Biochemist: The target is a plasmid stabilization protein from Bacteroidota, and the binder is an antibody Fv. The site is chemically mixed: helices offer greasy and aromatic side chains beside charged and amide ones, while neighbouring strands and loops add a tryptophan, histidines and small polar groups. A binder has to cover the greasy parts without stranding the polar ones. Both structures and binding effects here are computed estimates, and no experiment has tested them.

Target sequence: MEKIIIYLPEVRIYFNDLMDVLFKQEYFGFMDSAEEYVLKIKSFIEENIATFPAKNTPVELQQYGEKYLTYKANEHTSWYIFFSQIEQNYFIKFITNNHTSLAAKLNIDY

Starting design, VH then VL: VH: QVQLVQSGGGLVQPGGSLRVSCAASGFDLSYSWMDWVRQAPGKGFEWVGRSRSKYHNFTTEYAASVRGRFTISRHTSEDLLYLELNTVKTEDTAVYFCARVRVFPLLPVWLALGSDIWGQGTMVTVSS VL: DIQMTQSPSSVSASVGDRVIITCRASQGIDYLLAWYQQKPGRAPRLLIYDASTLQSGVPSRFSGRGSGTEFTLTINSLQPEDFATYYCQQLYSTPFTFGGGTKVEIK

Numbering is sequential along each chain. The starting design is the first incumbent. How would VH L107→P, in CDR-H3, change its engagement with the target?

Structural biologist: It is predicted to strengthen engagement, so P107 is carried forward. L107 lies against the target's Y14, D17 and V21, and its backbone hydrogen-bonds to Y14 and N97. P107 keeps the backbone bond to Y14 and the contact with V21 but loses the rest, while VH Y55 gains contact with K24. The contacts alone don't explain the gain; proline's stiffness may help hold the loop in shape.

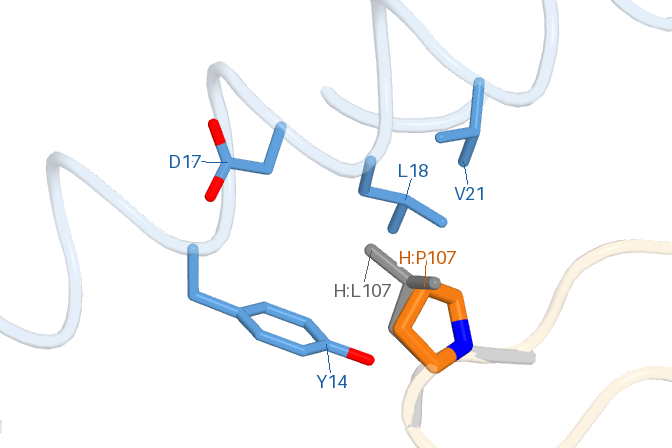
VH L107→P near target Y14, D17, L18 and V21, with the old side chain in gray, the new one in orange and the target's residues in blue. Dashes in these pictures mark polar contacts in a single prediction; the text goes by what most predictions agree on, which may be fewer bonds.

Biochemist: Next is VH R102→F, also in CDR-H3. Could it give the binder a tighter hold on the target?

Structural biologist: Yes, a tighter hold is predicted, and F102 joins the incumbent. The R102 side chain hydrogen-bonds to the backbone of the target's Y27; F102 instead rests against Y27. Nearby, VH P105 gains contact with Y27 and VH F104 loses Y37. A likely reason is that an aromatic ring suits a tyrosine neighbour, with no charge to bury.

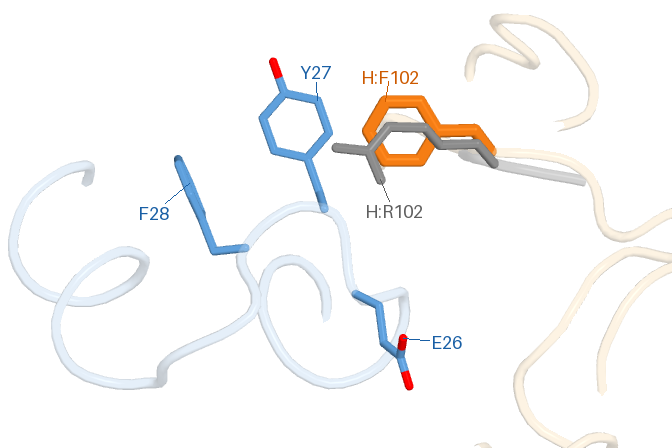
VH R102→F near target E26, Y27 and F28.

Biochemist: VH V109 sits further along CDR-H3, touching the target's H99 and T100. Is it correct to say that the V109→L variant outperforms the incumbent?

Structural biologist: Incorrect; it is predicted to underperform by a wide margin, and V109 stays. The model doesn't settle this variant into a reliable position, so there are no new contacts to interpret. Leucine is only slightly larger than valine, but the space beside H99 and T100 may not accommodate it.

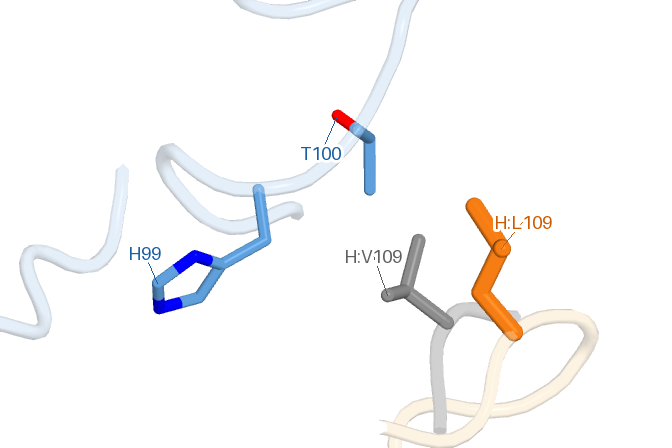
VH V109→L laid onto the earlier design's pose, near target H99 and T100.

Biochemist: Now a pair in CDR-H3, VH P107→L/W110→F. The first restores the starting leucine; the second trims a tryptophan that touches V21 and Q25. What happens to engagement?

Structural biologist: The pair is predicted to weaken it, so the incumbent stands. L107 regains the backbone bond to N97 and contacts Y14, D17 and L18, but leaves V21. F110 keeps V21 and loses Q25. Elsewhere, VH Y55 loses its hydrogen bond to D20 and VH R100 its salt bridge with E26. Those polar losses may outweigh the added contacts, though the trial can't divide the blame between the replacements.

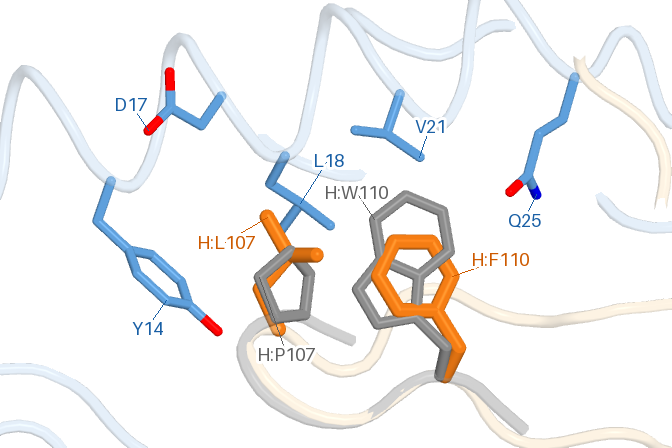
VH P107→L/W110→F near target Y14, D17, L18, V21 and Q25.

Biochemist: VH L106, in CDR-H3, lies against T77, W79 and H99, and its backbone bonds to N97. VL S52, in CDR-L2, makes only slight contact with E75 and H76. Could VH L106→F with VL S52→G tighten the hold?

Structural biologist: No, a much looser hold is predicted, and neither replacement is kept. F106 still reaches T77, W79 and H99 and now touches N97, but the backbone bond to N97 is gone. G52 has no lasting contact. VH P105, P107 and P108 also lose contacts with Q25, V21 and T100 respectively. The bulkier ring may disturb the loop, but the glycine could contribute too.

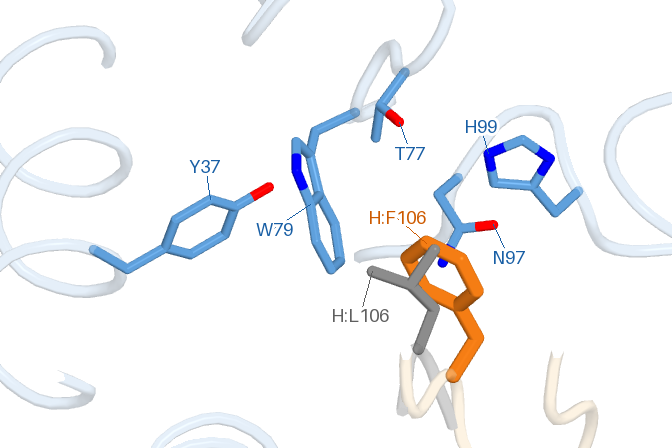
VH L106→F near target Y37, T77, W79, N97 and H99.

Biochemist: Another pair takes L106 to a polar aromatic: VH L106→Y/W110→F. Does this variant outperform the incumbent?

Structural biologist: It does not; the prediction is far weaker binding, and the incumbent remains. Y106 adds a hydrogen bond to T77 and contact with N97 while keeping L106's other interactions. F110 retains V21 but not Q25. VH P105 also loses Q25 and Y27, and VH Y55 loses K24. One plausible cost is burying tyrosine's hydroxyl where leucine had none, but the pair leaves that unproven.

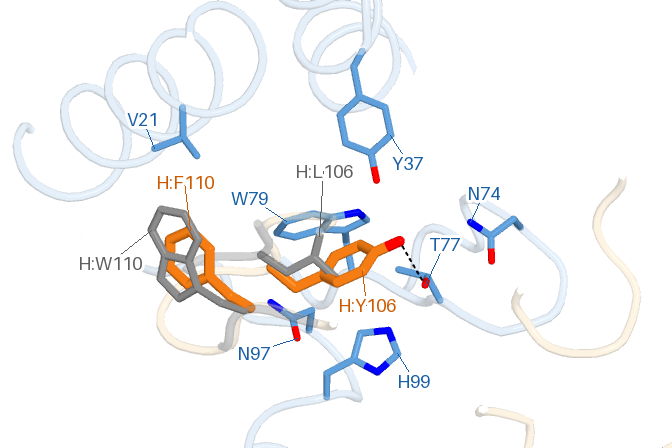
VH L106→Y/W110→F near target V21, Y37, N74, T77, W79, N97 and H99.

Biochemist: Then take VH L106→Y alone, with W110 left in place. How does it change engagement?

Structural biologist: It is predicted to weaken engagement, though less severely than the pair, and L106 stays. Y106 makes the same new bond to T77. Meanwhile VH R100 loses its salt bridge with E26, and VH Y55 again loses K24. So tyrosine is unfavorable here by itself, perhaps because of its added size and polarity. The larger drop for the pair suggests that W110→F adds a cost of its own in this setting.

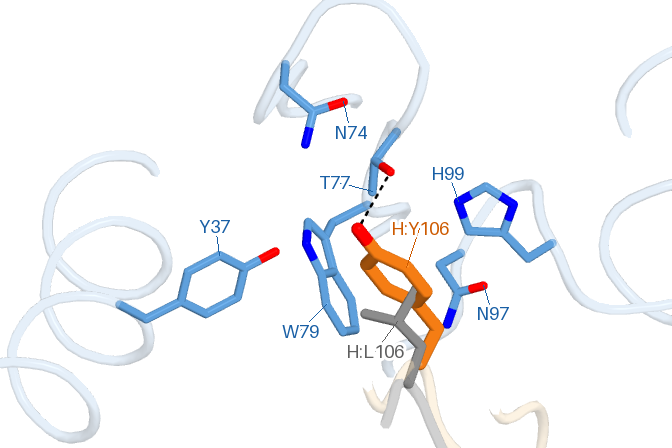
VH L106→Y near target Y37, N74, T77, W79, N97 and H99.

Biochemist: Moving away from CDR-H3, consider VH H56→N in CDR-H2 with VL D50→Q in CDR-L2. H56 has no lasting target contact; D50 touches H76 and bonds to it through its backbone. Could the pair tighten the hold?

Structural biologist: Yes, a tighter hold is predicted, and both replacements enter the incumbent. N56 still doesn't touch the target. Q50 stays against H76 but loses the backbone bond. Around Q25, VH S53 and W110 gain hydrogen bonds, while W110 gives up its packing against V21 and Q25, and P105 its contact with Q25. Better pairing with Q25's polar amide may help, but the credit can't be assigned to either replacement.

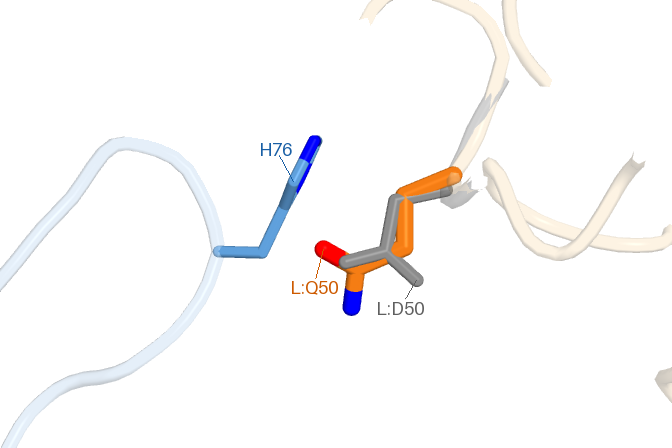
VL D50→Q near target H76.

Biochemist: VL Y31, in CDR-L1, rests against H76, with the acidic E75 next door. Is it correct that VL Y31→R outperforms the incumbent?

Structural biologist: Incorrect; it is predicted to fare far worse, so Y31 stays. R31 forms a salt bridge with E75 and a hydrogen bond to H76, and still touches H76. Against that, VH Y55 loses contact with Q25 and VH W110 its hydrogen bond there. The new contacts look attractive and don't explain the drop; losing an aromatic ring beside the histidine may be part of it.

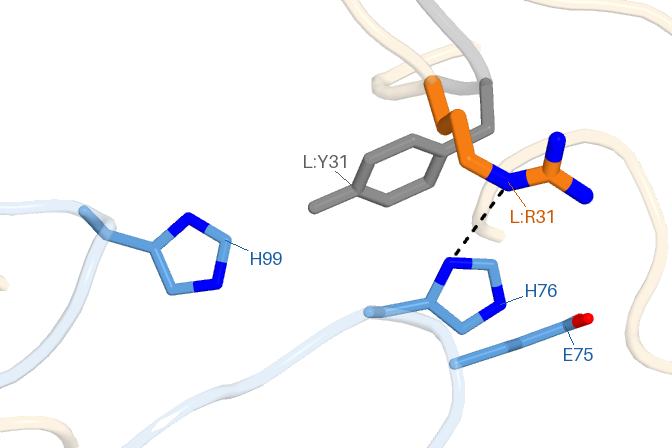
VL Y31→R near target E75, H76 and H99.

Biochemist: Back in CDR-H3, VH F104 touches L22, Y27 and Y37, and L113 touches Y27. How would VH F104→W/L113→D alter engagement?

Structural biologist: It is predicted to weaken engagement greatly, and the incumbent holds. W104 covers the same target residues as F104, but D113 loses Y27. An acidic side chain is a poor substitute for a greasy one against that ring, which makes D113 the likelier problem, though the trial doesn't isolate it.

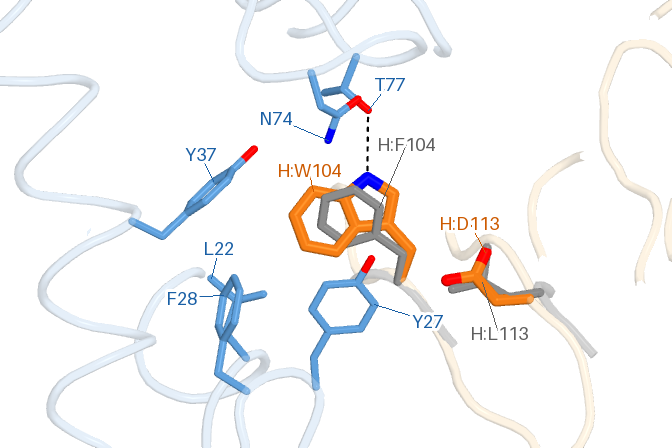
VH F104→W/L113→D near target L22, Y27, F28, Y37, N74 and T77.

Biochemist: VH V109 comes up again, this time as V109→Y. Could an aromatic beside H99 and T100 give a tighter hold?

Structural biologist: No, a looser hold is predicted, and valine stays. Y109 keeps H99 but loses T100. VH L111 also leaves H99, and VH S53 loses its hydrogen bond to Q25. Size is the simplest explanation: like leucine, tyrosine is larger than valine.

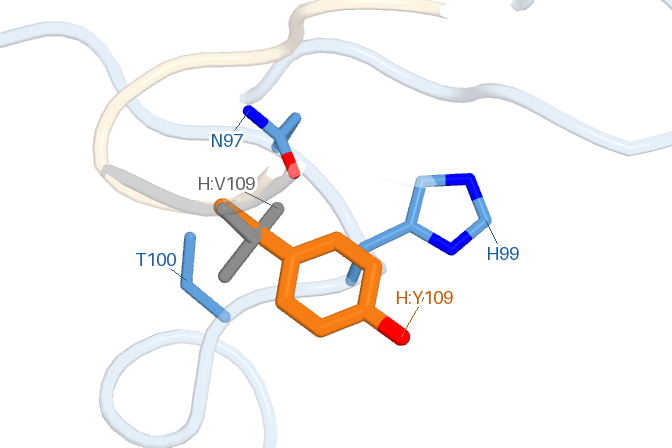
VH V109→Y near target N97, H99 and T100.

Biochemist: The next pair is VH L106→I/L113→F, greasy for greasy at both CDR-H3 positions. Does it outperform the incumbent?

Structural biologist: No; it is predicted to underperform badly, and neither replacement is adopted. I106 touches N97 and H99 but loses T77, W79 and the backbone bond to N97. F113 still meets Y27. Isoleucine is as greasy as leucine but differently shaped, which may explain the lost contacts, although F113 could also matter.

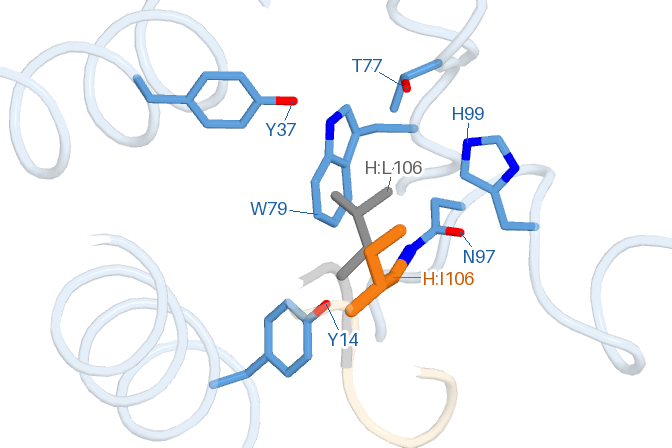
VH L106→I near target Y14, Y37, T77, W79, N97 and H99.

Biochemist: VH W33, in CDR-H1, only grazes Q25, whereas VH R100, in CDR-H3, forms a salt bridge with E26. What would W33→Y/R100→S do to engagement?

Structural biologist: It is predicted to weaken it, so both original residues stay. Y33 grazes Q25 much as W33 does, but S100 has no lasting target contact. Losing the positive charge opposite E26 is the likelier cause, though the two replacements aren't separated.

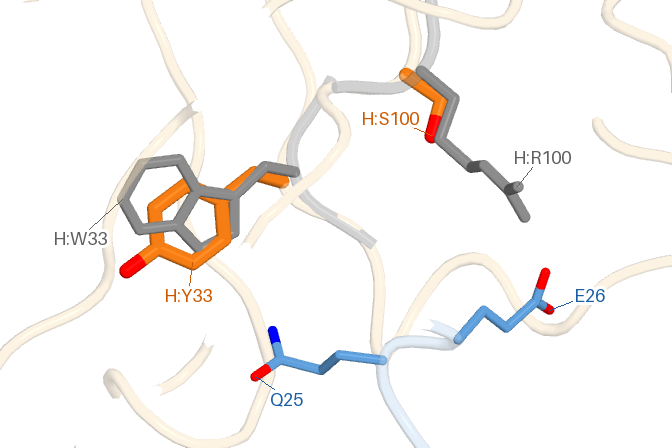
VH W33→Y/R100→S near target Q25 and E26.

Biochemist: One more CDR-H3 pair: VH P105→Y/L106→V. P105 touches V21, L22 and Y27. Could this tighten the hold?

Structural biologist: No, a far looser hold is predicted, and the incumbent is unchanged. Y105 hydrogen-bonds to D17 and touches L18 and V21, but leaves L22 and Y27. V106 keeps W79, H99 and its backbone bond to N97, yet loses T77. VH R100 also loses its salt bridge with E26. Valine's shorter side chain may fill the site less well, but Y105 changes too much to blame V106 alone.

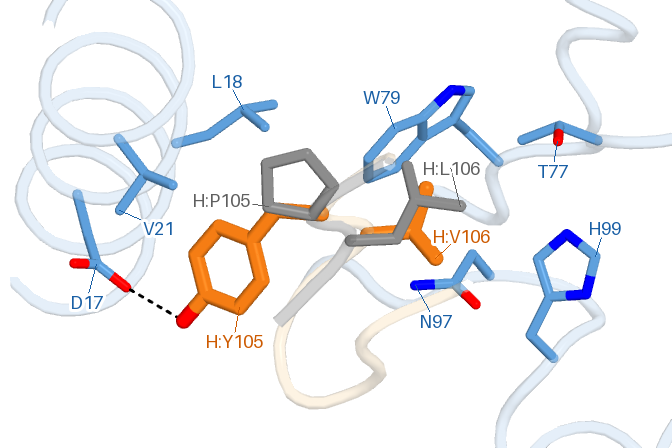
VH P105→Y/L106→V near target D17, L18, V21, T77, W79, N97 and H99.

Biochemist: Which design stands at the end?

Structural biologist: The one carrying VH H56→N, R102→F and L107→P with VL D50→Q. It is predicted to bind far better than the starting design.

Final design, VH then VL: VH: QVQLVQSGGGLVQPGGSLRVSCAASGFDLSYSWMDWVRQAPGKGFEWVGRSRSKYNNFTTEYAASVRGRFTISRHTSEDLLYLELNTVKTEDTAVYFCARVFVFPLPPVWLALGSDIWGQGTMVTVSS VL: DIQMTQSPSSVSASVGDRVIITCRASQGIDYLLAWYQQKPGRAPRLLIYQASTLQSGVPSRFSGRGSGTEFTLTINSLQPEDFATYYCQQLYSTPFTFGGGTKVEIK

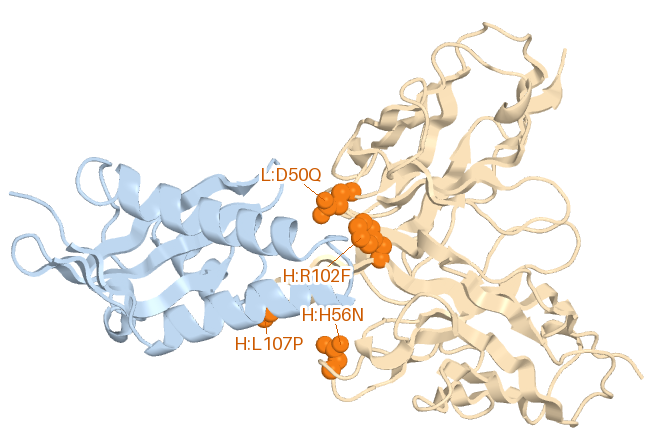
The whole final complex, with the target in pale blue, the binder in pale orange and the side chains that differ from the start as orange spheres.

Biochemist: So what does this target want from a binder?

Structural biologist: The predictions favor a CDR-H3 that is mostly greasy and closely fitted. At VH 106, leucine suits T77, W79 and H99; tyrosine loses out even alone, while phenylalanine, isoleucine and valine were tried only alongside other replacements. VH 109 favors compact valine over leucine or tyrosine. VH 107 favors proline, and VH 102 an aromatic ring against Y27. Near that same tyrosine, F104, P105 and L113 form a greasy group; an acid at 113 looks unwise, though that evidence is shared with F104→W.

Biochemist: And the polar edge?

Structural biologist: Keeping VH R100 opposite E26 looks sensible, as does W110 near Q25, though the support for each is indirect. VH Y31, S53 and Y55 also serve the polar edge around Q25, but no replacement tests them. On VL, position 31 favors tyrosine over arginine beside H76. Q50 is favored only together with VH N56. Above all, avoid trading a good fit for an extra polar contact: Y106 and R31 both gain hydrogen bonds, and both are predicted to bind less well.